Shaping a nanobody against an ester cyclase

The target is an ester cyclase from Actinomycetes, or possibly one domain of it. The site spans strands, a stretch of helix and a loop, mixing hydrophobic and charged side chains.

Target sequence: MGDPGGPKHGIPAALEFYRQLCKDFRAEKEERTHTYYSEDAVTIENAMTGTVPNSFMGLPGNGRRISFRILHVFEFRDGRISRENVWLDGASIVAQLTAPAQAG

Starting nanobody: QVQLVQSGGGLVQAGGSLRLSCAASVRILDLIAIGWYRQAPGKQRELVADILRTGLRSYADSGKGRFTISRDNAKNTVYLQMNRLKPEDTAVYYCHARYTPNPEDTAWGQGTQVTVSS

This is the structural model for those sequences.
């Protein structure tokens, strides 16, 4: 059973997404909150809390602390990972990064 | 069919450090997740830390700030650095990997004893 030639470009994009996340976001808490199984996929949710020293999603962070969730979906074909997608709760992130500054 | 070979562990005084290693028989990037569970006598096996294929890490509260998971994809190896060890960290530590959508299709290492003396 060979490696399928499927959507490997989705897989490299997930790795690049995470590389960029590590540049933009300084994690303080990283928690696995949910794992869901379906016939040909695994969905994994993590909760993240940390700071954005410079920018994130094109928005200034100015050291703000934010919390958000990351959802990973791993799809399988012929017993091997064929696709990996990553989502953030972007509306919440934008709301947190664009809110008026709070006194400490 | 994924095999996990553990090394490290042993006896250490409280406040000490240990590094655990786990080598996989396949590439780390072919796994959904790889990491560490532990089981103290009379307790259920609990997650300590793991790392997803993307590199995203997760930590249990019990070791947060003291334990760090890392990986070397070229060597197919994951590491758990345990600092400021406490007697309550005494347990058998198991490397664990998930690689299919079936929740029962996982791989476990044979376990390594970590004992922290007061």
């Amino acid at each position: 059973m060979g490696d399928p030639g499927g959507p490997k470009h989705g897989i490299p994009a997930a790795l690049e997404f995470y590389r960029q996340l590590c540049k933009d976001f300084r994690a303080e808490k990283e928690e696995r909150t949910h794992t869901y199984y379906s016939e040909d996929a695994v969905t994994i949710e993590n909760a993240m809390t940390g700071t954005v020293p410079n920018s994130f999603m094109g928005l200034p962070g100015n050291g703000r602390r934010i919390s958000f969730r990351i959802l990973h979906v791993f799809e399988f074909r012929d017993g091997r990972i064929s696709r990996e997608n990553v989502w953030l709760d972007g509306a919440s992130i934008v709301a947190q990064l664009t809110a008026p500054a709070q006194a400490g | 069919q994924v095999q996990l070979v553990q090394s490290g562990g042993g006896l250490v005084q409280a406040g000490g450090s240990l590094r655990l290693s786990c080598a996989a028989s396949v590439r780390i990037l072919d796994l959904i997740a790889i990491g560490w569970y532990r089981q103290a006598p009379g307790k259920q096996r609990e997650l300590v830390a793991d790392i997803l294929r993307t590199g995203l890490r997760s930590y249990a509260d019990s070791g947060k700030g003291r334990f760090t998971i890392s990986r070397d994809n070229a060597k197919n190896t994951v590491y758990l650095q345990m600092n400021r060890l406490k007697p309550e960290d005494t347990a058998v530590y198991y490397c664990h990997a998930r690689y299919t959508p079936n929740p029962e299709d996982t791989a476990w290492g044979q376990g390594t004893q970590v004992t922290v003396s007061s």

All structures and outcomes here come from prediction, and none from a binding experiment. Residues are numbered sequentially along each chain, without an antibody scheme. Each step changes one binder residue in the running best.

Q: Does valine in place of Ile32 favour or disfavour binding? This CDR1 isoleucine rests against target Val42, Phe74 and Phe76.

A: It favours predicted binding and is carried forward. Valine keeps both phenylalanine contacts while letting go of Val42, so a smaller branched side chain may fit this patch more easily.

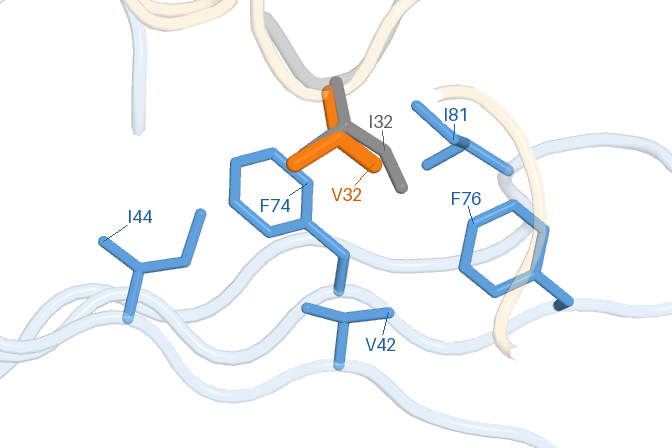
Valine (orange) in place of Ile32 (gray), with target residues including Val42, Phe74 and Phe76 in blue. The close-ups each come from a single predicted structure, whose polar contacts are dashed; the text follows the consensus of the predictions, so the two can differ.

Q: Is glycine in place of Leu56 an upgrade? This CDR2 leucine nestles among target Tyr18, Asn46, Met48, Ile70 and His72.

A: No, it's a large predicted downgrade. No reliable pose emerges, but removing the side chain probably leaves a largely hydrophobic pocket empty.

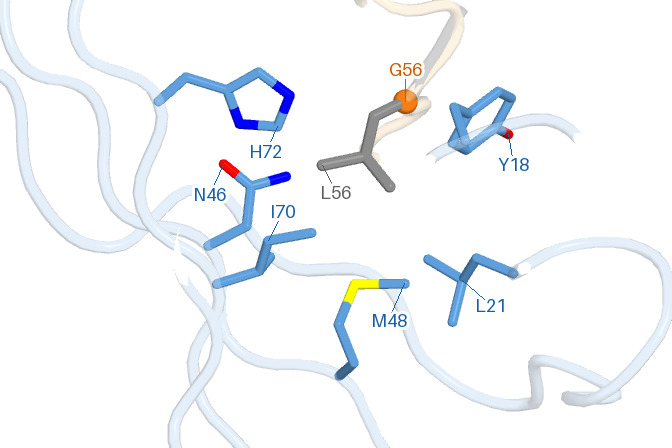
Glycine in place of Leu56, laid onto the earlier pose near target Tyr18, Met48 and Ile70.

Q: Would phenylalanine in place of Leu56, in that same pocket, make a better binder?

A: No, it's predicted to be far poorer. The ring meets target Glu30, Met48, Ile70 and His72, while binder Thr54 and Gly55 lose their hydrogen bonds. Its bulk seems to displace the loop.

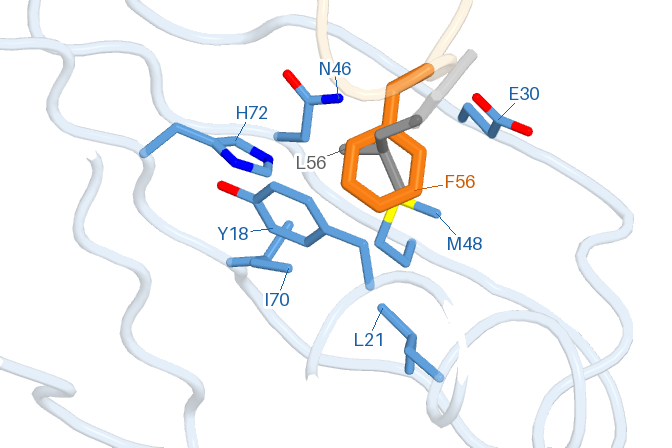
Phenylalanine in place of Leu56, near target Glu30, Met48, Ile70 and His72.

Q: Does methionine in place of Tyr99 improve binding? This CDR3 tyrosine only grazes target Phe76.

A: No, predicted binding is much worse. Methionine also grazes Phe76, and binder Ser58 trades a hydrogen bond to target Asn46 for one to the target's Arg32 backbone. These shifts don't explain so large a drop.

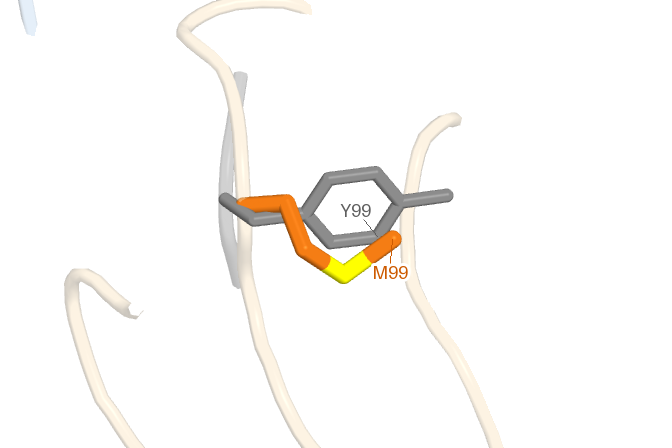
Methionine in place of Tyr99, with no target residue close enough to draw.

Q: Does leucine in place of Val32, which leans on target Phe74 and Phe76, favour or disfavour binding?

A: It strongly disfavours modelled binding. The pose is too uncertain to read, though leucine may be the wrong size or shape for the space.

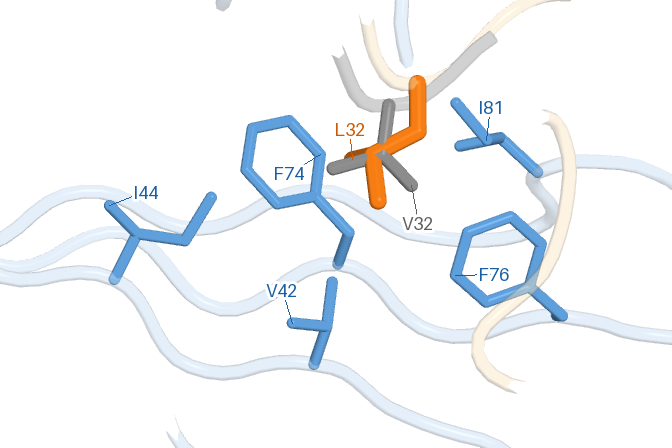
Leucine in place of Val32, near target Val42, Phe74 and Phe76.

Q: Is tyrosine in place of Thr100 an upgrade? This CDR3 threonine brushes target Val42 and Phe76.

A: No, it's a predicted downgrade. Tyrosine lies against target Phe76 and Gly79 and hydrogen-bonds to the latter's backbone. Accommodating the ring may cost more than those contacts return.

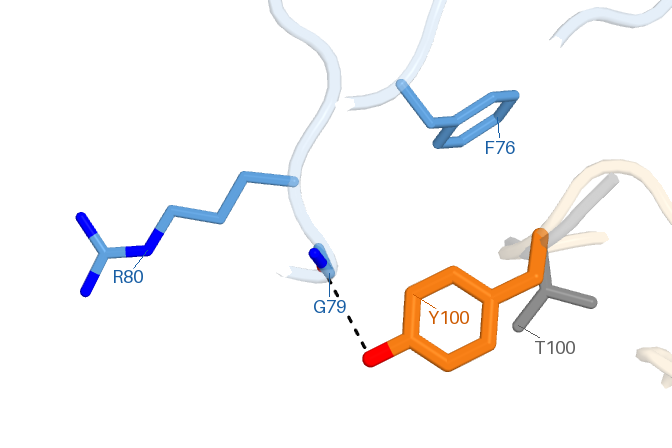
Tyrosine in place of Thr100, near target Phe76, Gly79 and Arg80.

Q: Would glycine in place of Thr100, with its same light contacts, make a better binder?

A: Yes, it's predicted to be better and becomes the running best. Glycine itself hardly touches the target, but binder Val32 gains target Val42 and Ile44, and binder Arg98 also reaches Val42. Losing the side chain may let its neighbours settle closer.

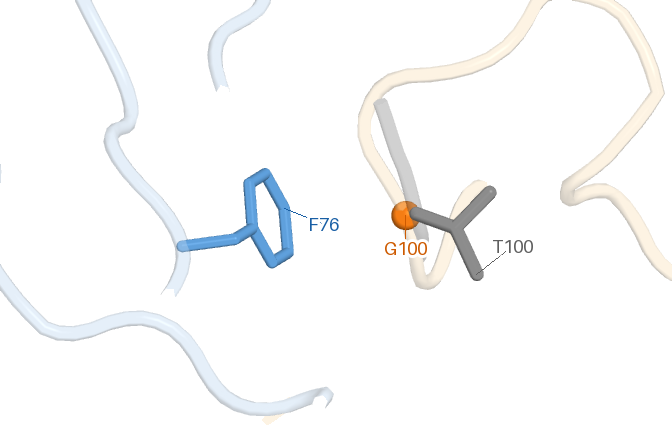
Glycine in place of Thr100, beside target Phe76.

Q: Does threonine in place of Arg57 improve binding? In the running best, this CDR2 arginine only skims target Tyr18, Glu30 and Asn46.

A: No, the prediction is roughly neutral, so arginine stays. Threonine hydrogen-bonds to Glu30, while binder Ser58 loses its bond to target Arg32. The two effects may cancel.

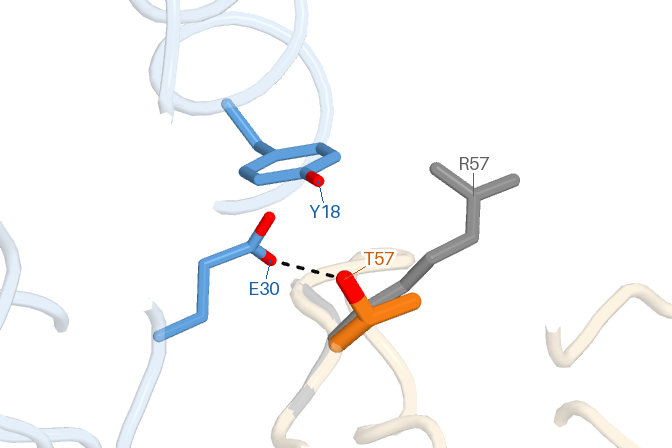
Threonine in place of Arg57, near target Tyr18 and Glu30.

Q: With binder Gly100 present, does leucine in place of Val32 favour or disfavour binding? The valine now contacts target Val42, Ile44, Phe74 and Phe76.

A: It again strongly disfavours predicted binding. Leucine keeps all but Phe76, yet binder Leu52 and Arg53 lose packing. The longer side chain probably nudges CDR2 out of position.

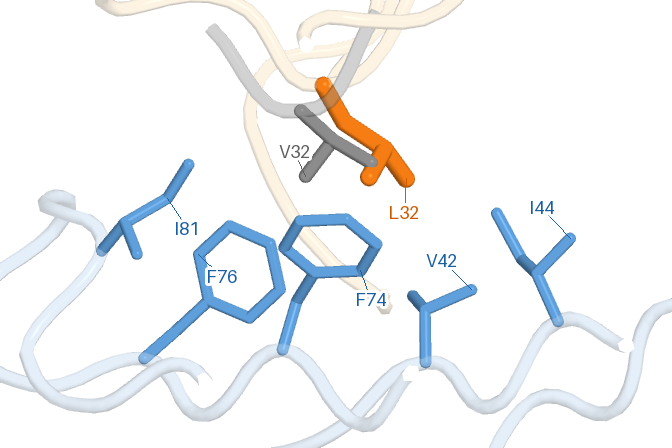
Leucine in place of Val32, near target Val42, Ile44, Phe74 and Phe76.

Q: Is glycine in place of Pro103 an upgrade? This CDR3 proline sits against target Tyr37.

A: No, it's a computed downgrade. Glycine scarcely reaches Tyr37, and although binder Asn102 and Glu104 find new contacts, binder Val32, Arg98 and Pro101 lose some. Proline likely supplies both packing and loop stiffness.

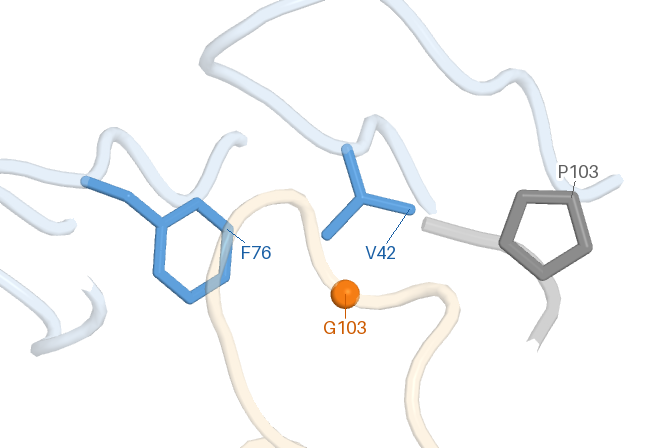
Glycine in place of Pro103, with the old binder laid onto the new pose near target Val42 and Phe76.

Q: Would asparagine in place of Tyr59 make a better binder? This CDR2 tyrosine rests on target Glu30, and their backbones share a hydrogen bond.

A: No, they're on par in the prediction, and tyrosine stays. Asparagine keeps the backbone bond and swaps the packing for another hydrogen bond to Glu30, apparently an even trade.

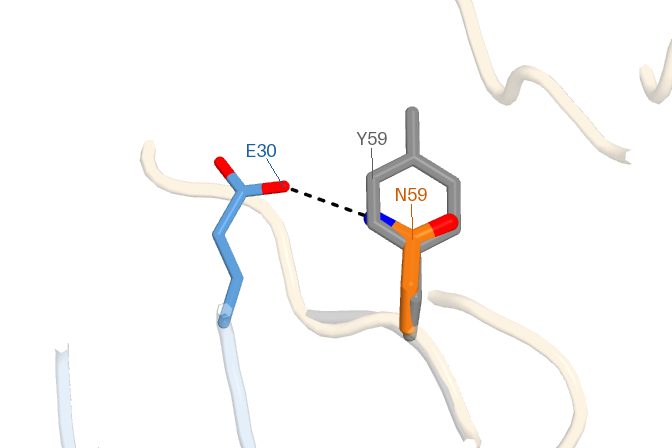
Asparagine in place of Tyr59, beside target Glu30.

Q: Does glutamine in place of Tyr99, still only grazing target Phe76, improve binding?

A: No, modelled binding is about the same, and the change is dropped. Glutamine makes the same faint contact. The ring thus seems dispensable here, which leaves the earlier methionine result unexplained.

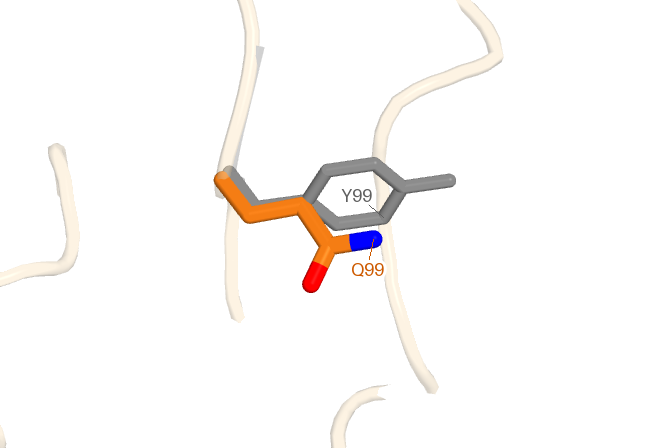
Glutamine in place of Tyr99, with no target residue near enough to show.

Q: Does leucine in place of Tyr59, the partner of target Glu30, favour or disfavour binding?

A: It's predicted to do neither, so tyrosine remains. The backbone bond to Glu30 survives again, suggesting that the main chain matters more here than the side chain.

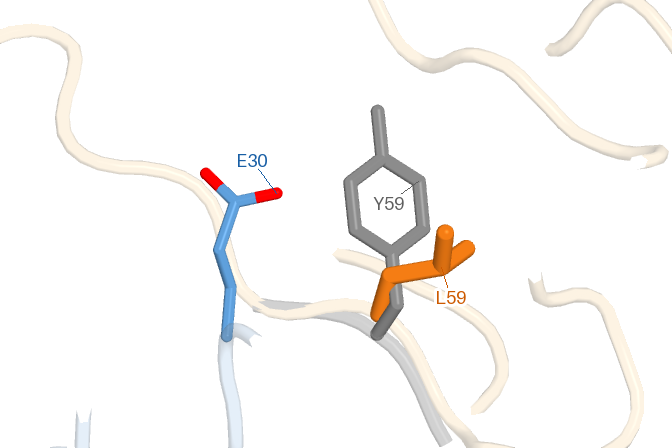
Leucine in place of Tyr59, beside target Glu30.

Q: Is tyrosine in place of Leu29 an upgrade? This CDR1 leucine has no consistent contact with the target.

A: No, it's a predicted sideways move and isn't kept. Tyrosine finds no lasting partner either, presumably because the position lies outside the interface.

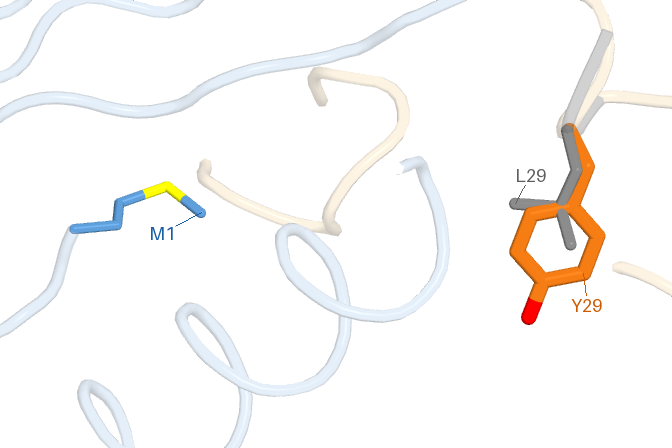
Tyrosine in place of Leu29, with target Met1.

Q: Would isoleucine in place of Gly100 make a better binder? The glycine lightly touches target Val42 and Phe76.

A: No, it's expected to be poorer. Isoleucine merely brushes those residues and target Gly79, while binder Val32 loses target Val42 and Ile44. As with tyrosine, bulk here appears to get in the way.

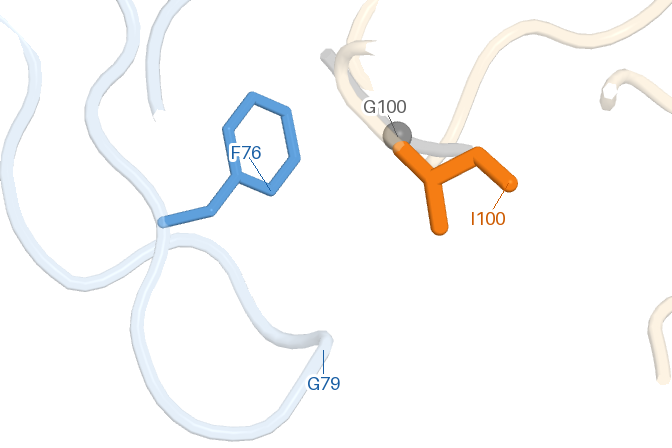
Isoleucine in place of Gly100, near target Phe76 and Gly79.

Q: Does tryptophan in place of Leu52 improve binding? This CDR2 leucine presses against target Ile44 and His72.

A: No, computed binding is far worse. Tryptophan adds target Phe74, but binder Val32 loses target Val42 and Ile44, and binder Arg53 loses target Ile11. The large ring probably props the surfaces apart.

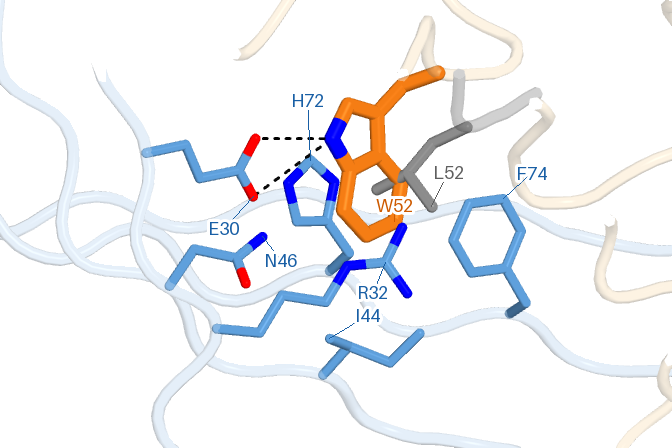
Tryptophan in place of Leu52, near target Ile44, His72 and Phe74.

Q: Does valine in place of Gly55 favour or disfavour binding? This CDR2 glycine's backbone hydrogen-bonds to target Tyr18.

A: It heavily disfavours predicted binding. Valine leans on Tyr18 without that bond, and binder Val32 and Leu52 both lose target Ile44. The loop may need a backbone shape that glycine adopts easily and valine resists.

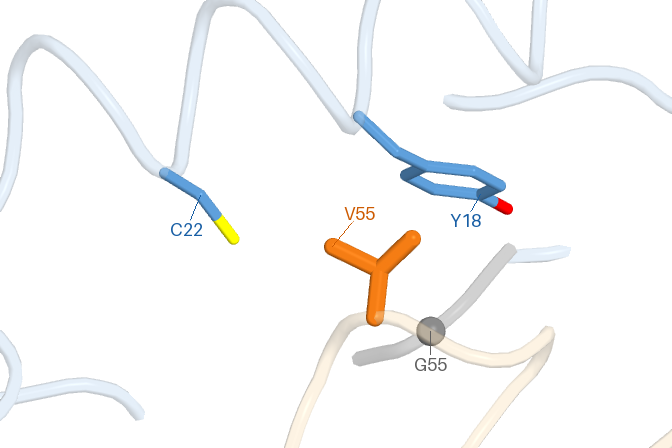
Valine in place of Gly55, near target Tyr18 and Cys22.

Q: Is serine in place of Thr54 an upgrade? This CDR2 threonine contacts target Ala14, Tyr18 and His72, hydrogen-bonding to the histidine.

A: Yes, it's a predicted upgrade and is kept. Serine retains the Ala14 contact and the His72 bond with less packing overall. Shedding a methyl group may ease crowding while preserving the hydroxyl.

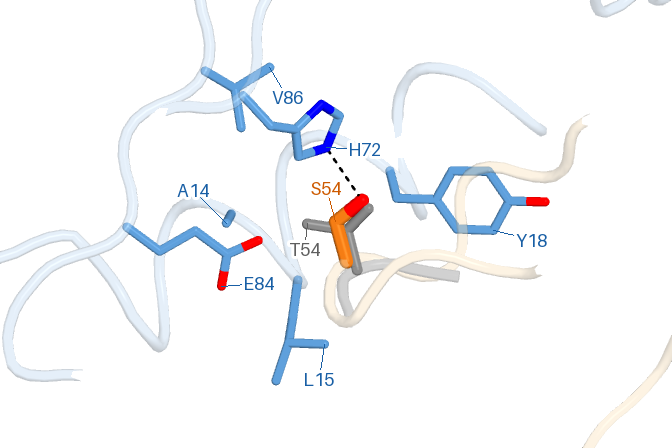
Serine in place of Thr54, near target Ala14, Tyr18 and His72.

The best design overall carries Val32, Ser54 and Gly100. It is predicted to bind far better than the start, with a confidently modelled interface.

Final nanobody: QVQLVQSGGGLVQAGGSLRLSCAASVRILDLVAIGWYRQAPGKQRELVADILRSGLRSYADSGKGRFTISRDNAKNTVYLQMNRLKPEDTAVYYCHARYGPNPEDTAWGQGTQVTVSS

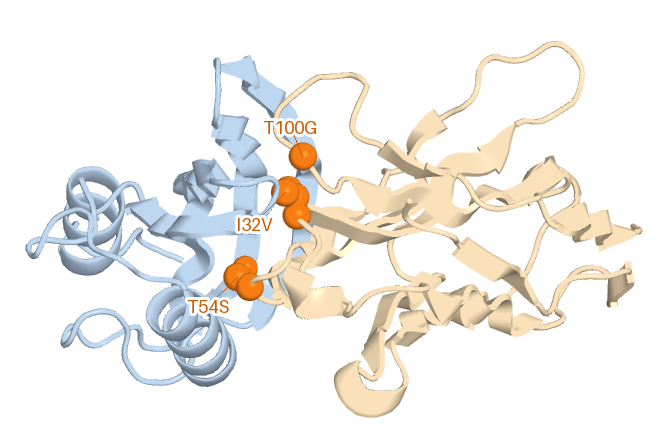
The final complex, with the target pale blue, the binder pale orange and the changed side chains as orange spheres.

The predictions favour a closely fitted CDR2. Binder Leu56 fills the pocket around target Tyr18, Met48 and Ile70, and binder Leu52 covers target Ile44 and His72. Between them, the small hydroxyl side chain of Ser54 and the bare backbone of Gly55 suit hydrogen bonding to target His72 and Tyr18. Binder Asp50 and Arg53 form salt bridges with target Arg32 and Glu84, and binder Ser58 bonds to target Arg32 and Asn46, though no step tests these binder positions.

Elsewhere on the binder, the predictions favour a compact valine at 32 against the target's phenylalanines, glycine at 100, and proline at 103 against target Tyr37. Binder positions 29, 57 and 59 tolerate the replacements tried, while 99 accepts glutamine but fares badly with methionine. They argue against stripping the side chains from 56 or 103, and against adding bulk at 32, 52, 55, 56 or 100, even when it brings new contacts.